The starting design was a 70-residue helical minibinder set against a multidrug ABC transporter ATP-binding protein from Alphaproteobacteria. None of these binders was made or assayed; all structures and binding effects are predictions.

Target sequence: MNSLHVVDLTKFYEDMPALETVSFEAISGEFIGLLGANGAGKSTLIKCLSGVLAPSSGNVFFNENSIVSNRTRCQYSIGYLPESPSGYEELTVTEFIKFSAASHGLSGTEYKQAVLLALEDLQLKPLSKSRLADLSKGLRQRVWLAQALVHNPDILFLDEPTDGLDPIQKVALRRYILEISRDKIVIMSTHILEEAEAMCGRLLVMNEGRIVKDGPTNDFLDGFGKLESSIIDYAS

Starting binder: SIEEFKKQVQEVYYNIMNNGGGSAEDFIEVLEEYVDRIKENNDDLDEDDIESLEEIEEIIEELKEYIKKQ

The binder lay with its first two helices against the target. Its F5, Q8, V12, F27, V30 and Y34 covered a largely hydrophobic patch around target Y88, L91, F99 and S103. Binder E33 and R37 formed salt bridges with target K98 and E95, respectively, while binder S23 and D26 met the target loop carrying S107 and G108. This design was the first baseline.

## Y66->W in helix 3

Y66->W was predicted to be beneficial and became the baseline. Neither ring made lasting contact with the target, so the effect was presumably indirect. Binder G22 and S23 gained hydrogen bonds to target S107 and the A102 backbone, respectively, while binder E4 left target G87 and binder S23 shifted its packing from target S107 to A102.

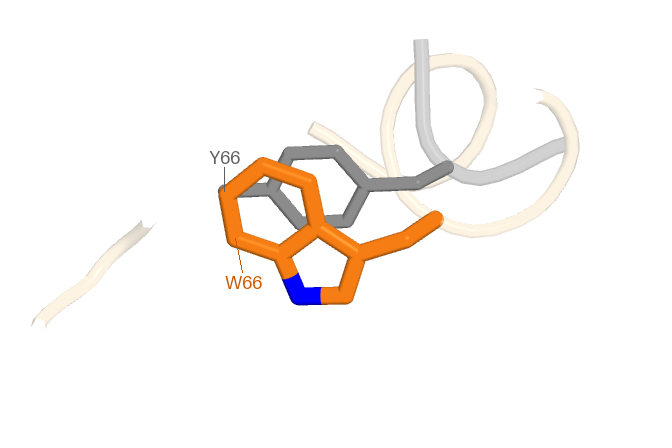
Y66->W, with the old side chain gray and the new one orange; target residues, otherwise blue, are too distant to appear. The close-ups each come from a single predicted structure, whose polar contacts are dashed; the text goes by what most predictions agree on, which may be fewer bonds.

## I16->M in helix 1

With I16->M, the variant was far less likely to bind, by the model, and was dropped. The isoleucine had no persistent target contact, and the methionine variant could not be placed reliably, so the contacts leave this result unexplained.

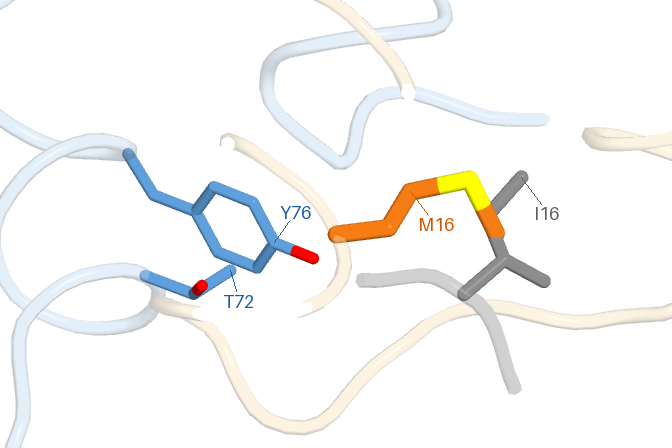
I16->M, overlaid on the earlier design's pose, with target T72 and Y76.

## D26->N in helix 2

The change D26->N was predicted to be beneficial and was carried forward. Both residues hydrogen-bonded to the backbone of target G108 and rested against target Y111. With the contacts unchanged, the gain may reflect the lower cost of partly burying a neutral amide compared with a charged carboxylate.

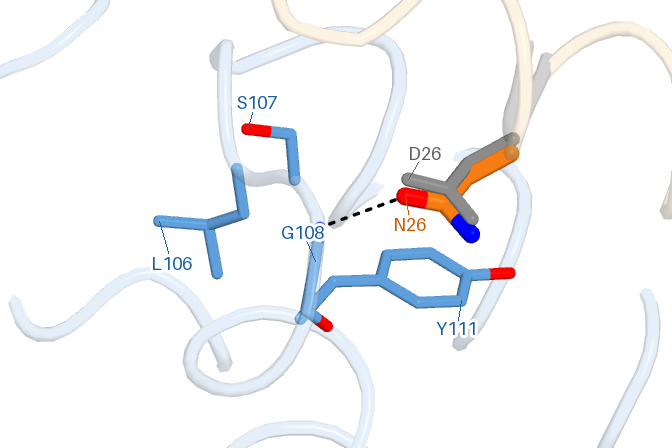
D26->N beside target L106, S107, G108 and Y111.

## E29->L in helix 2

E29->L was predicted to be strongly deleterious and was not kept. The glutamate had only grazed target Y111; the leucine found no stable partner, and the binder sat in a different pose. A hydrophobic group at this edge may have favored another placement.

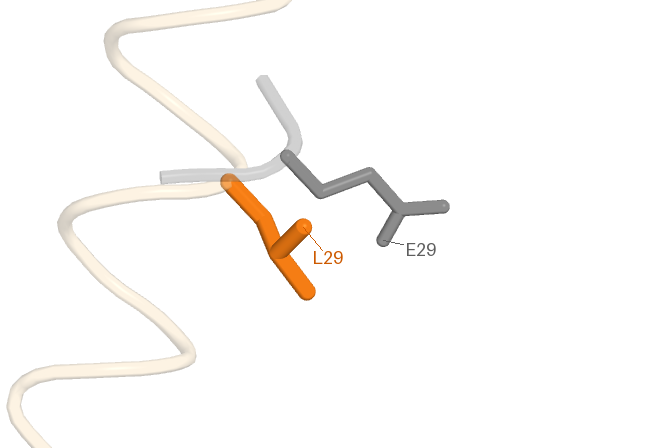
E29->L, with the old binder overlaid on the new pose and no target residue near enough to draw.

## G22->E in the loop

By the model, G22->E made the design far more likely to bind, and it joined the baseline. The glycine backbone had hydrogen-bonded to target S107, whereas the glutamate only brushed target G105 and S107. Nearby, however, binder N19 gained a hydrogen bond and packing with target Y76. Replacing a flexible glycine may have settled the loop and the end of helix 1.

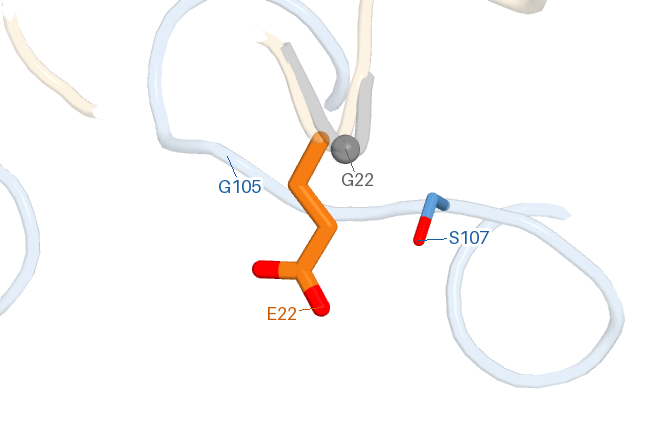
G22->E next to target G105 and S107.

## V9->A in helix 1

The V9->A variant was less likely to bind, by the model, so valine stayed. Both side chains made only glancing contact with target F99. Binder V30 and Y34 lost their packing against target E95, with V30 moving onto target F99, which suggests that valine helped position helix 2.

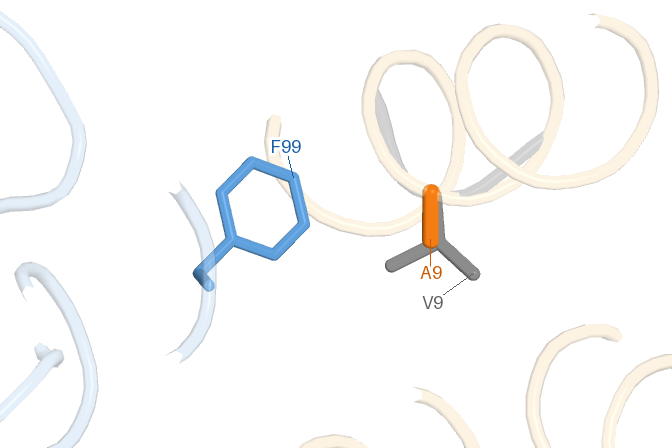
V9->A near target F99.

## Q8->V in helix 1

Q8->V was predicted to be neutral, leaving the baseline unchanged. Valine gave up the glutamine's hydrogen bond to target Y88 but still lay against that ring. It also reached target F99, as did binder V30 and L31, so added nonpolar contact may have offset the polar loss.

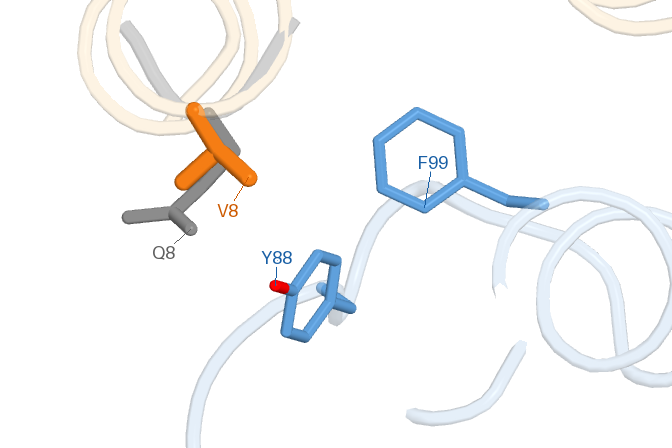
Q8->V with target Y88 and F99.

## F5->N in helix 1

The prediction for F5->N was strongly deleterious, and the change was discarded. Phenylalanine had nestled against target Y88, L91 and F99, while asparagine merely skimmed the target loop from Y88 to L91. A small polar amide probably could not replace a broad ring on this hydrophobic surface.

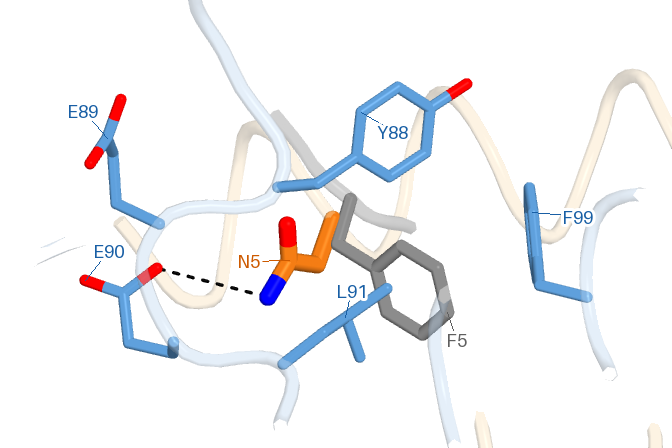
F5->N among target Y88, E89, E90, L91 and F99.

## R37->N in helix 2

R37->N left the design far less likely to bind, by the model, and was rejected. Arginine had paired with target E95, hydrogen-bonded to the target E90 backbone and lain along target T92. Asparagine kept only a faint touch on target E95, apparently lacking the reach and charge for this acidic region.

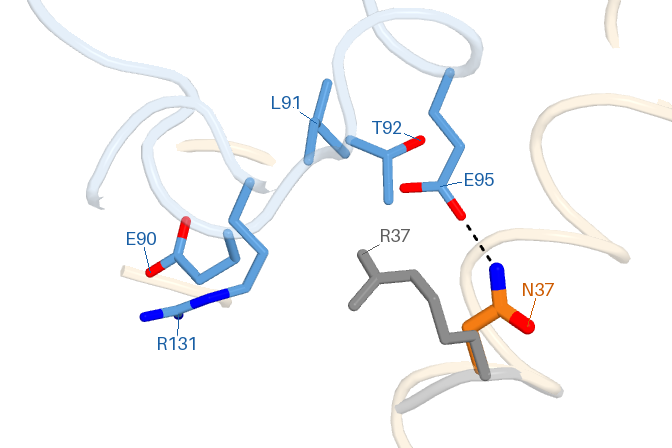
R37->N with target E90, L91, T92, E95 and R131.

## Q8->E in helix 1

A neutral effect was predicted for Q8->E, and glutamine was retained. Glutamate preserved both the hydrogen bond and the packing with target Y88. The two side chains are similar in shape and can each accept a hydrogen bond, which may explain the tolerance.

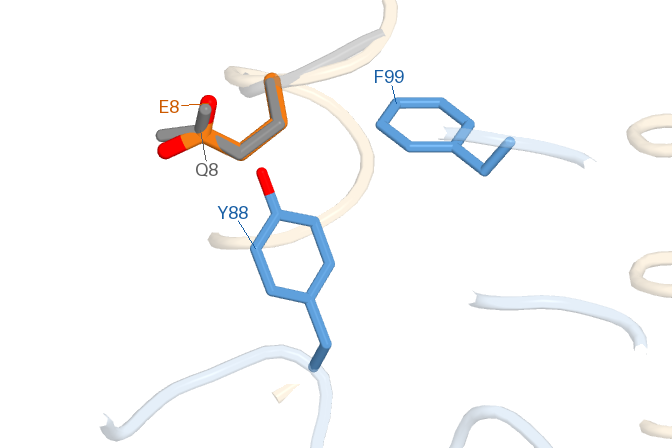
Q8->E beside target Y88 and F99.

## V30->L in helix 2

V30->L was predicted to be deleterious and was set aside. Leucine kept the valine's contacts with target E95 and K98 and added target F99. Farther off, binder N19 lost its hydrogen bond to target T72 and its packing with target Y76, and binder S23 came away from target G105. The extra bulk may have shifted the binder.

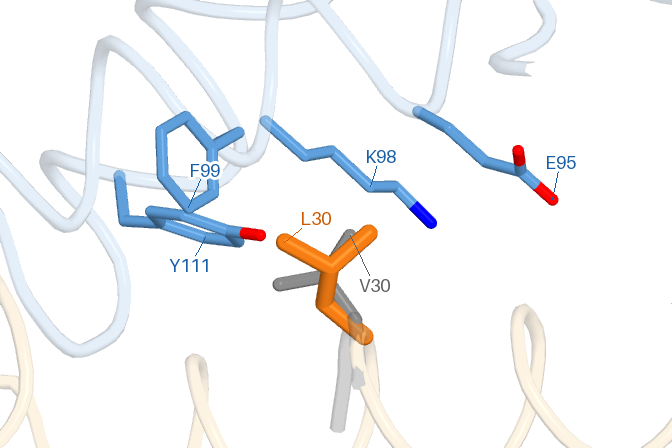
V30->L with target E95, K98, F99 and Y111.

## V30->A in helix 2

With V30->A, binding was less likely, by the model, and the baseline stood. Alanine still met target K98 but no longer reached E95, and binder N19 lost its hydrogen bonds to target T72 and Y76. Since both a larger and a smaller residue fared worse, this position seemed to suit valine's size.

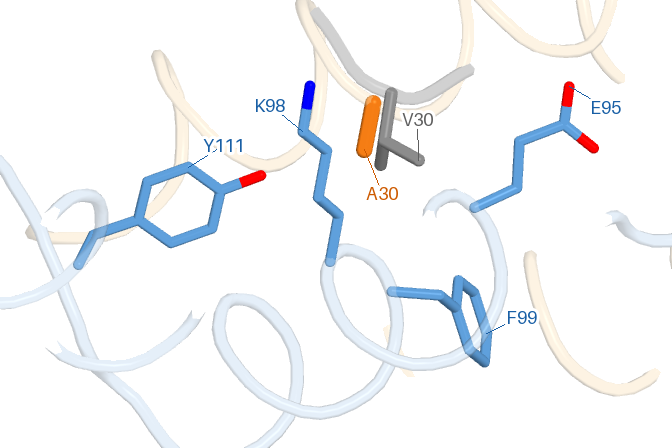
V30->A facing target E95, K98, F99 and Y111.

## N26->F in helix 2

The change N26->F was predicted to be deleterious and was not adopted. The ring spread over target S107, G108, Y111 and K112, but the hydrogen bond to the G108 backbone disappeared, as did those from binder N19 to the target. Broader packing apparently did not repay these polar losses.

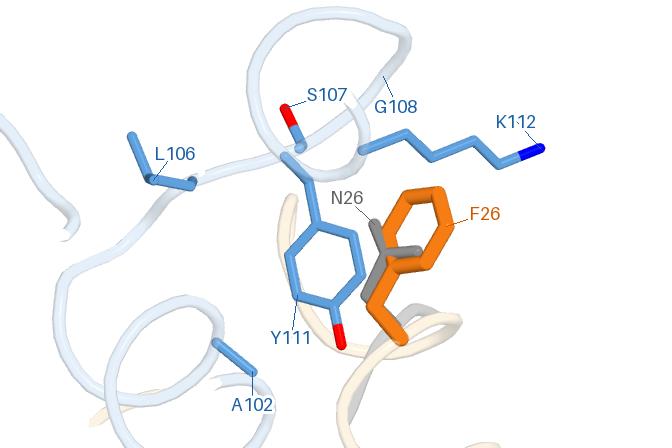
N26->F with target A102, L106, S107, G108, Y111 and K112.

## I16->N in helix 1

For I16->N, the model made binding far less likely, so isoleucine remained. In this baseline it lightly touched target Y76 and A102; with asparagine, no dependable pose emerged. Together with the methionine result, this hinted at a need for a branched hydrophobic side chain, perhaps to support the binder's own fold.

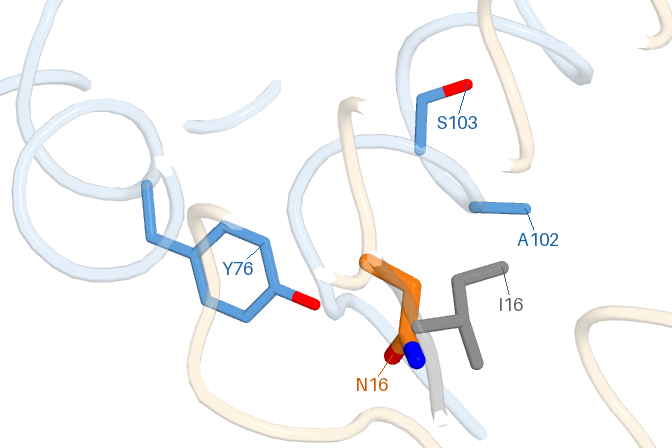
I16->N, overlaid on the earlier design's pose, with target Y76, A102 and S103.

## N19->M in helix 1

N19->M was predicted to be strongly deleterious and went no further. Asparagine had hydrogen-bonded to target T72 and Y76, whereas methionine simply leaned on target Y76 and G105. Binder V12 also lost target F99 and S103, and binder S23 moved its hydrogen bond from the target backbone at A102 to G105. The amide probably helped hold helix 1 in register.

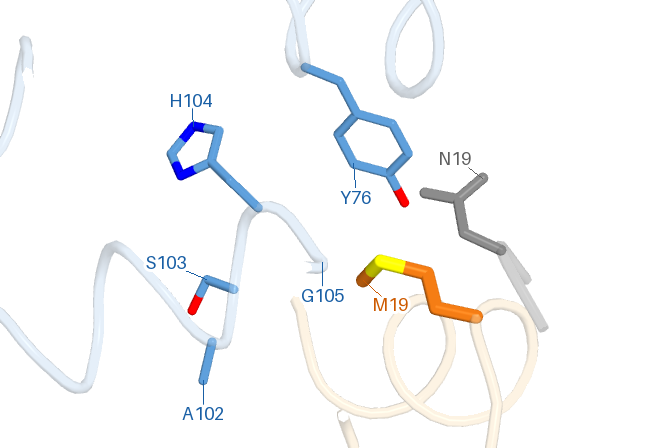
N19->M, with the old binder overlaid on the new pose, near target Y76 and A102 through G105.

## Y34->F in helix 2

The Y34->F variant was about as likely to bind as the baseline, by the model, and did not replace it. Phenylalanine maintained the tyrosine's packing against target L91 and E95 and added target E90. The hydroxyl therefore seemed dispensable.

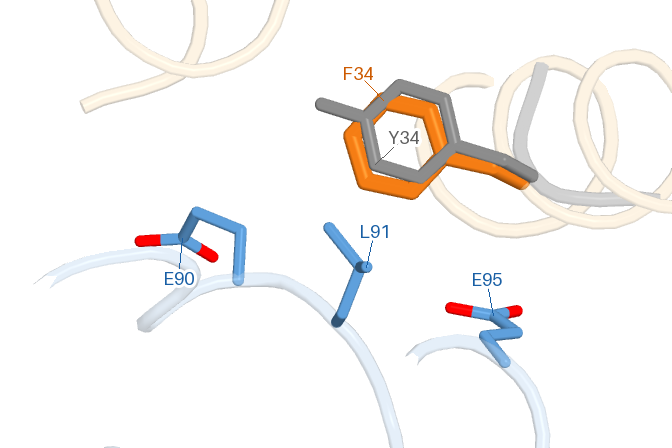
Y34->F beside target E90, L91 and E95.

## S23->G in the loop

A deleterious effect was predicted for S23->G, so serine stayed. It had hydrogen-bonded to the target A102 backbone and fitted against target A102 and G105, which glycine scarcely reached. Binder N19 also lost its hydrogen bonds to the target. Although binder N15 and N26 gained new ones, the loop had probably lost an anchor and become more flexible.

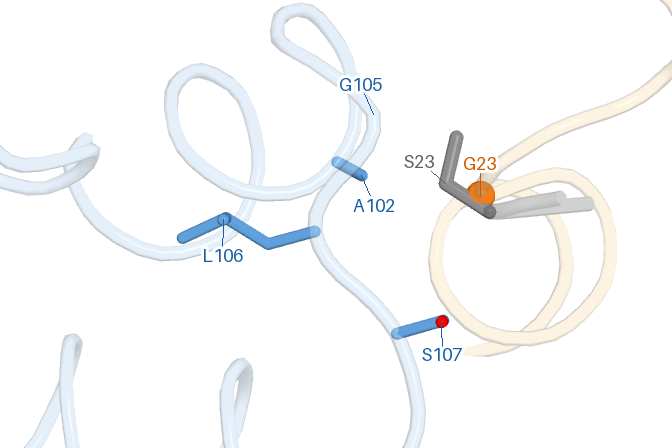
S23->G with target A102, G105, L106 and S107.

## R37->K in helix 2

R37->K made binding less likely, by the model, and was not kept. Lysine preserved the salt bridge to target E95 and the hydrogen bond to the target E90 backbone, but lost arginine's packing along target T92 and E95. Binder E33 also lost its salt bridge to target K98 and sat near the like-charged target E95. The penalty was smaller than with asparagine, suggesting that charge and reach supplied part of arginine's value and its flat guanidinium group added more.

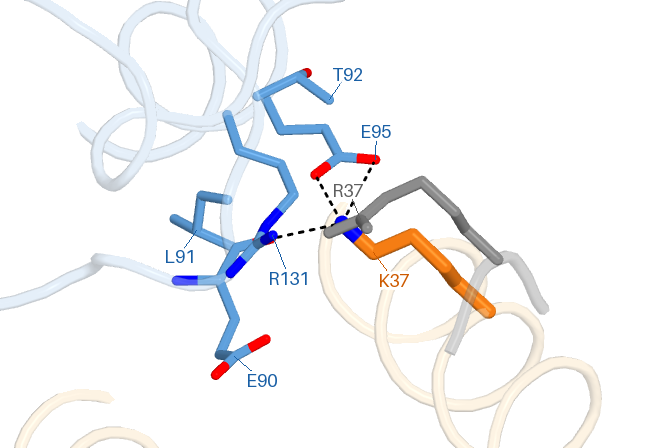
R37->K near target E90, L91, T92, E95 and R131.

## The final design and what the target favors

The best design carried Y66->W, D26->N and G22->E. By the model, it was far more likely to bind than the starting design, and its interface was predicted with confidence.

Final binder: SIEEFKKQVQEVYYNIMNNGGESAENFIEVLEEYVDRIKENNDDLDEDDIESLEEIEEIIEELKEWIKKQ

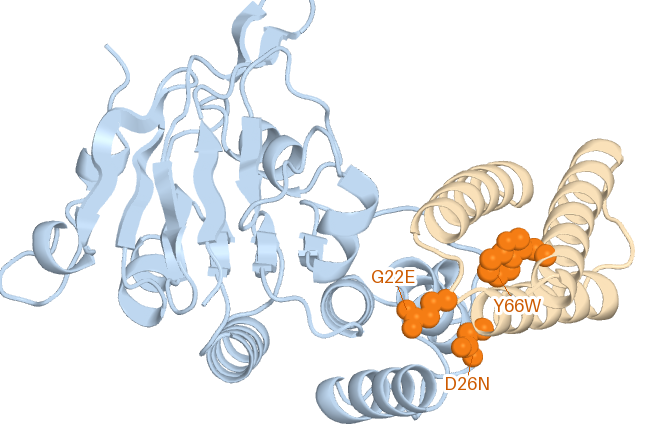
The whole final complex, with the target pale blue, the binder pale orange and the side chains changed from the start as orange spheres.

The predictions favored hydrophobic cover for target Y88, L91 and F99, supplied by an aromatic ring at binder position 5 alongside V12, F27 and either tyrosine or phenylalanine at 34. Valine suited binder position 30 better than leucine or alanine, while position 8 accepted glutamine, glutamate or valine.

Around that patch, they favored specific polar partners on the binder: arginine at 37 for target E95 and the E90 backbone, asparagine at 19 for target T72 and Y76, serine at 23 for the target A102 backbone, and a neutral amide at 26 for the target G108 backbone.

Binder positions with little or no direct contact mattered too, with V9, I16, E22, E29 and W66 each preferred over the alternatives tried. The predictions argued most strongly against putting a small polar residue at binder position 5 or 37, replacing I16, or making position 19 or 29 hydrophobic.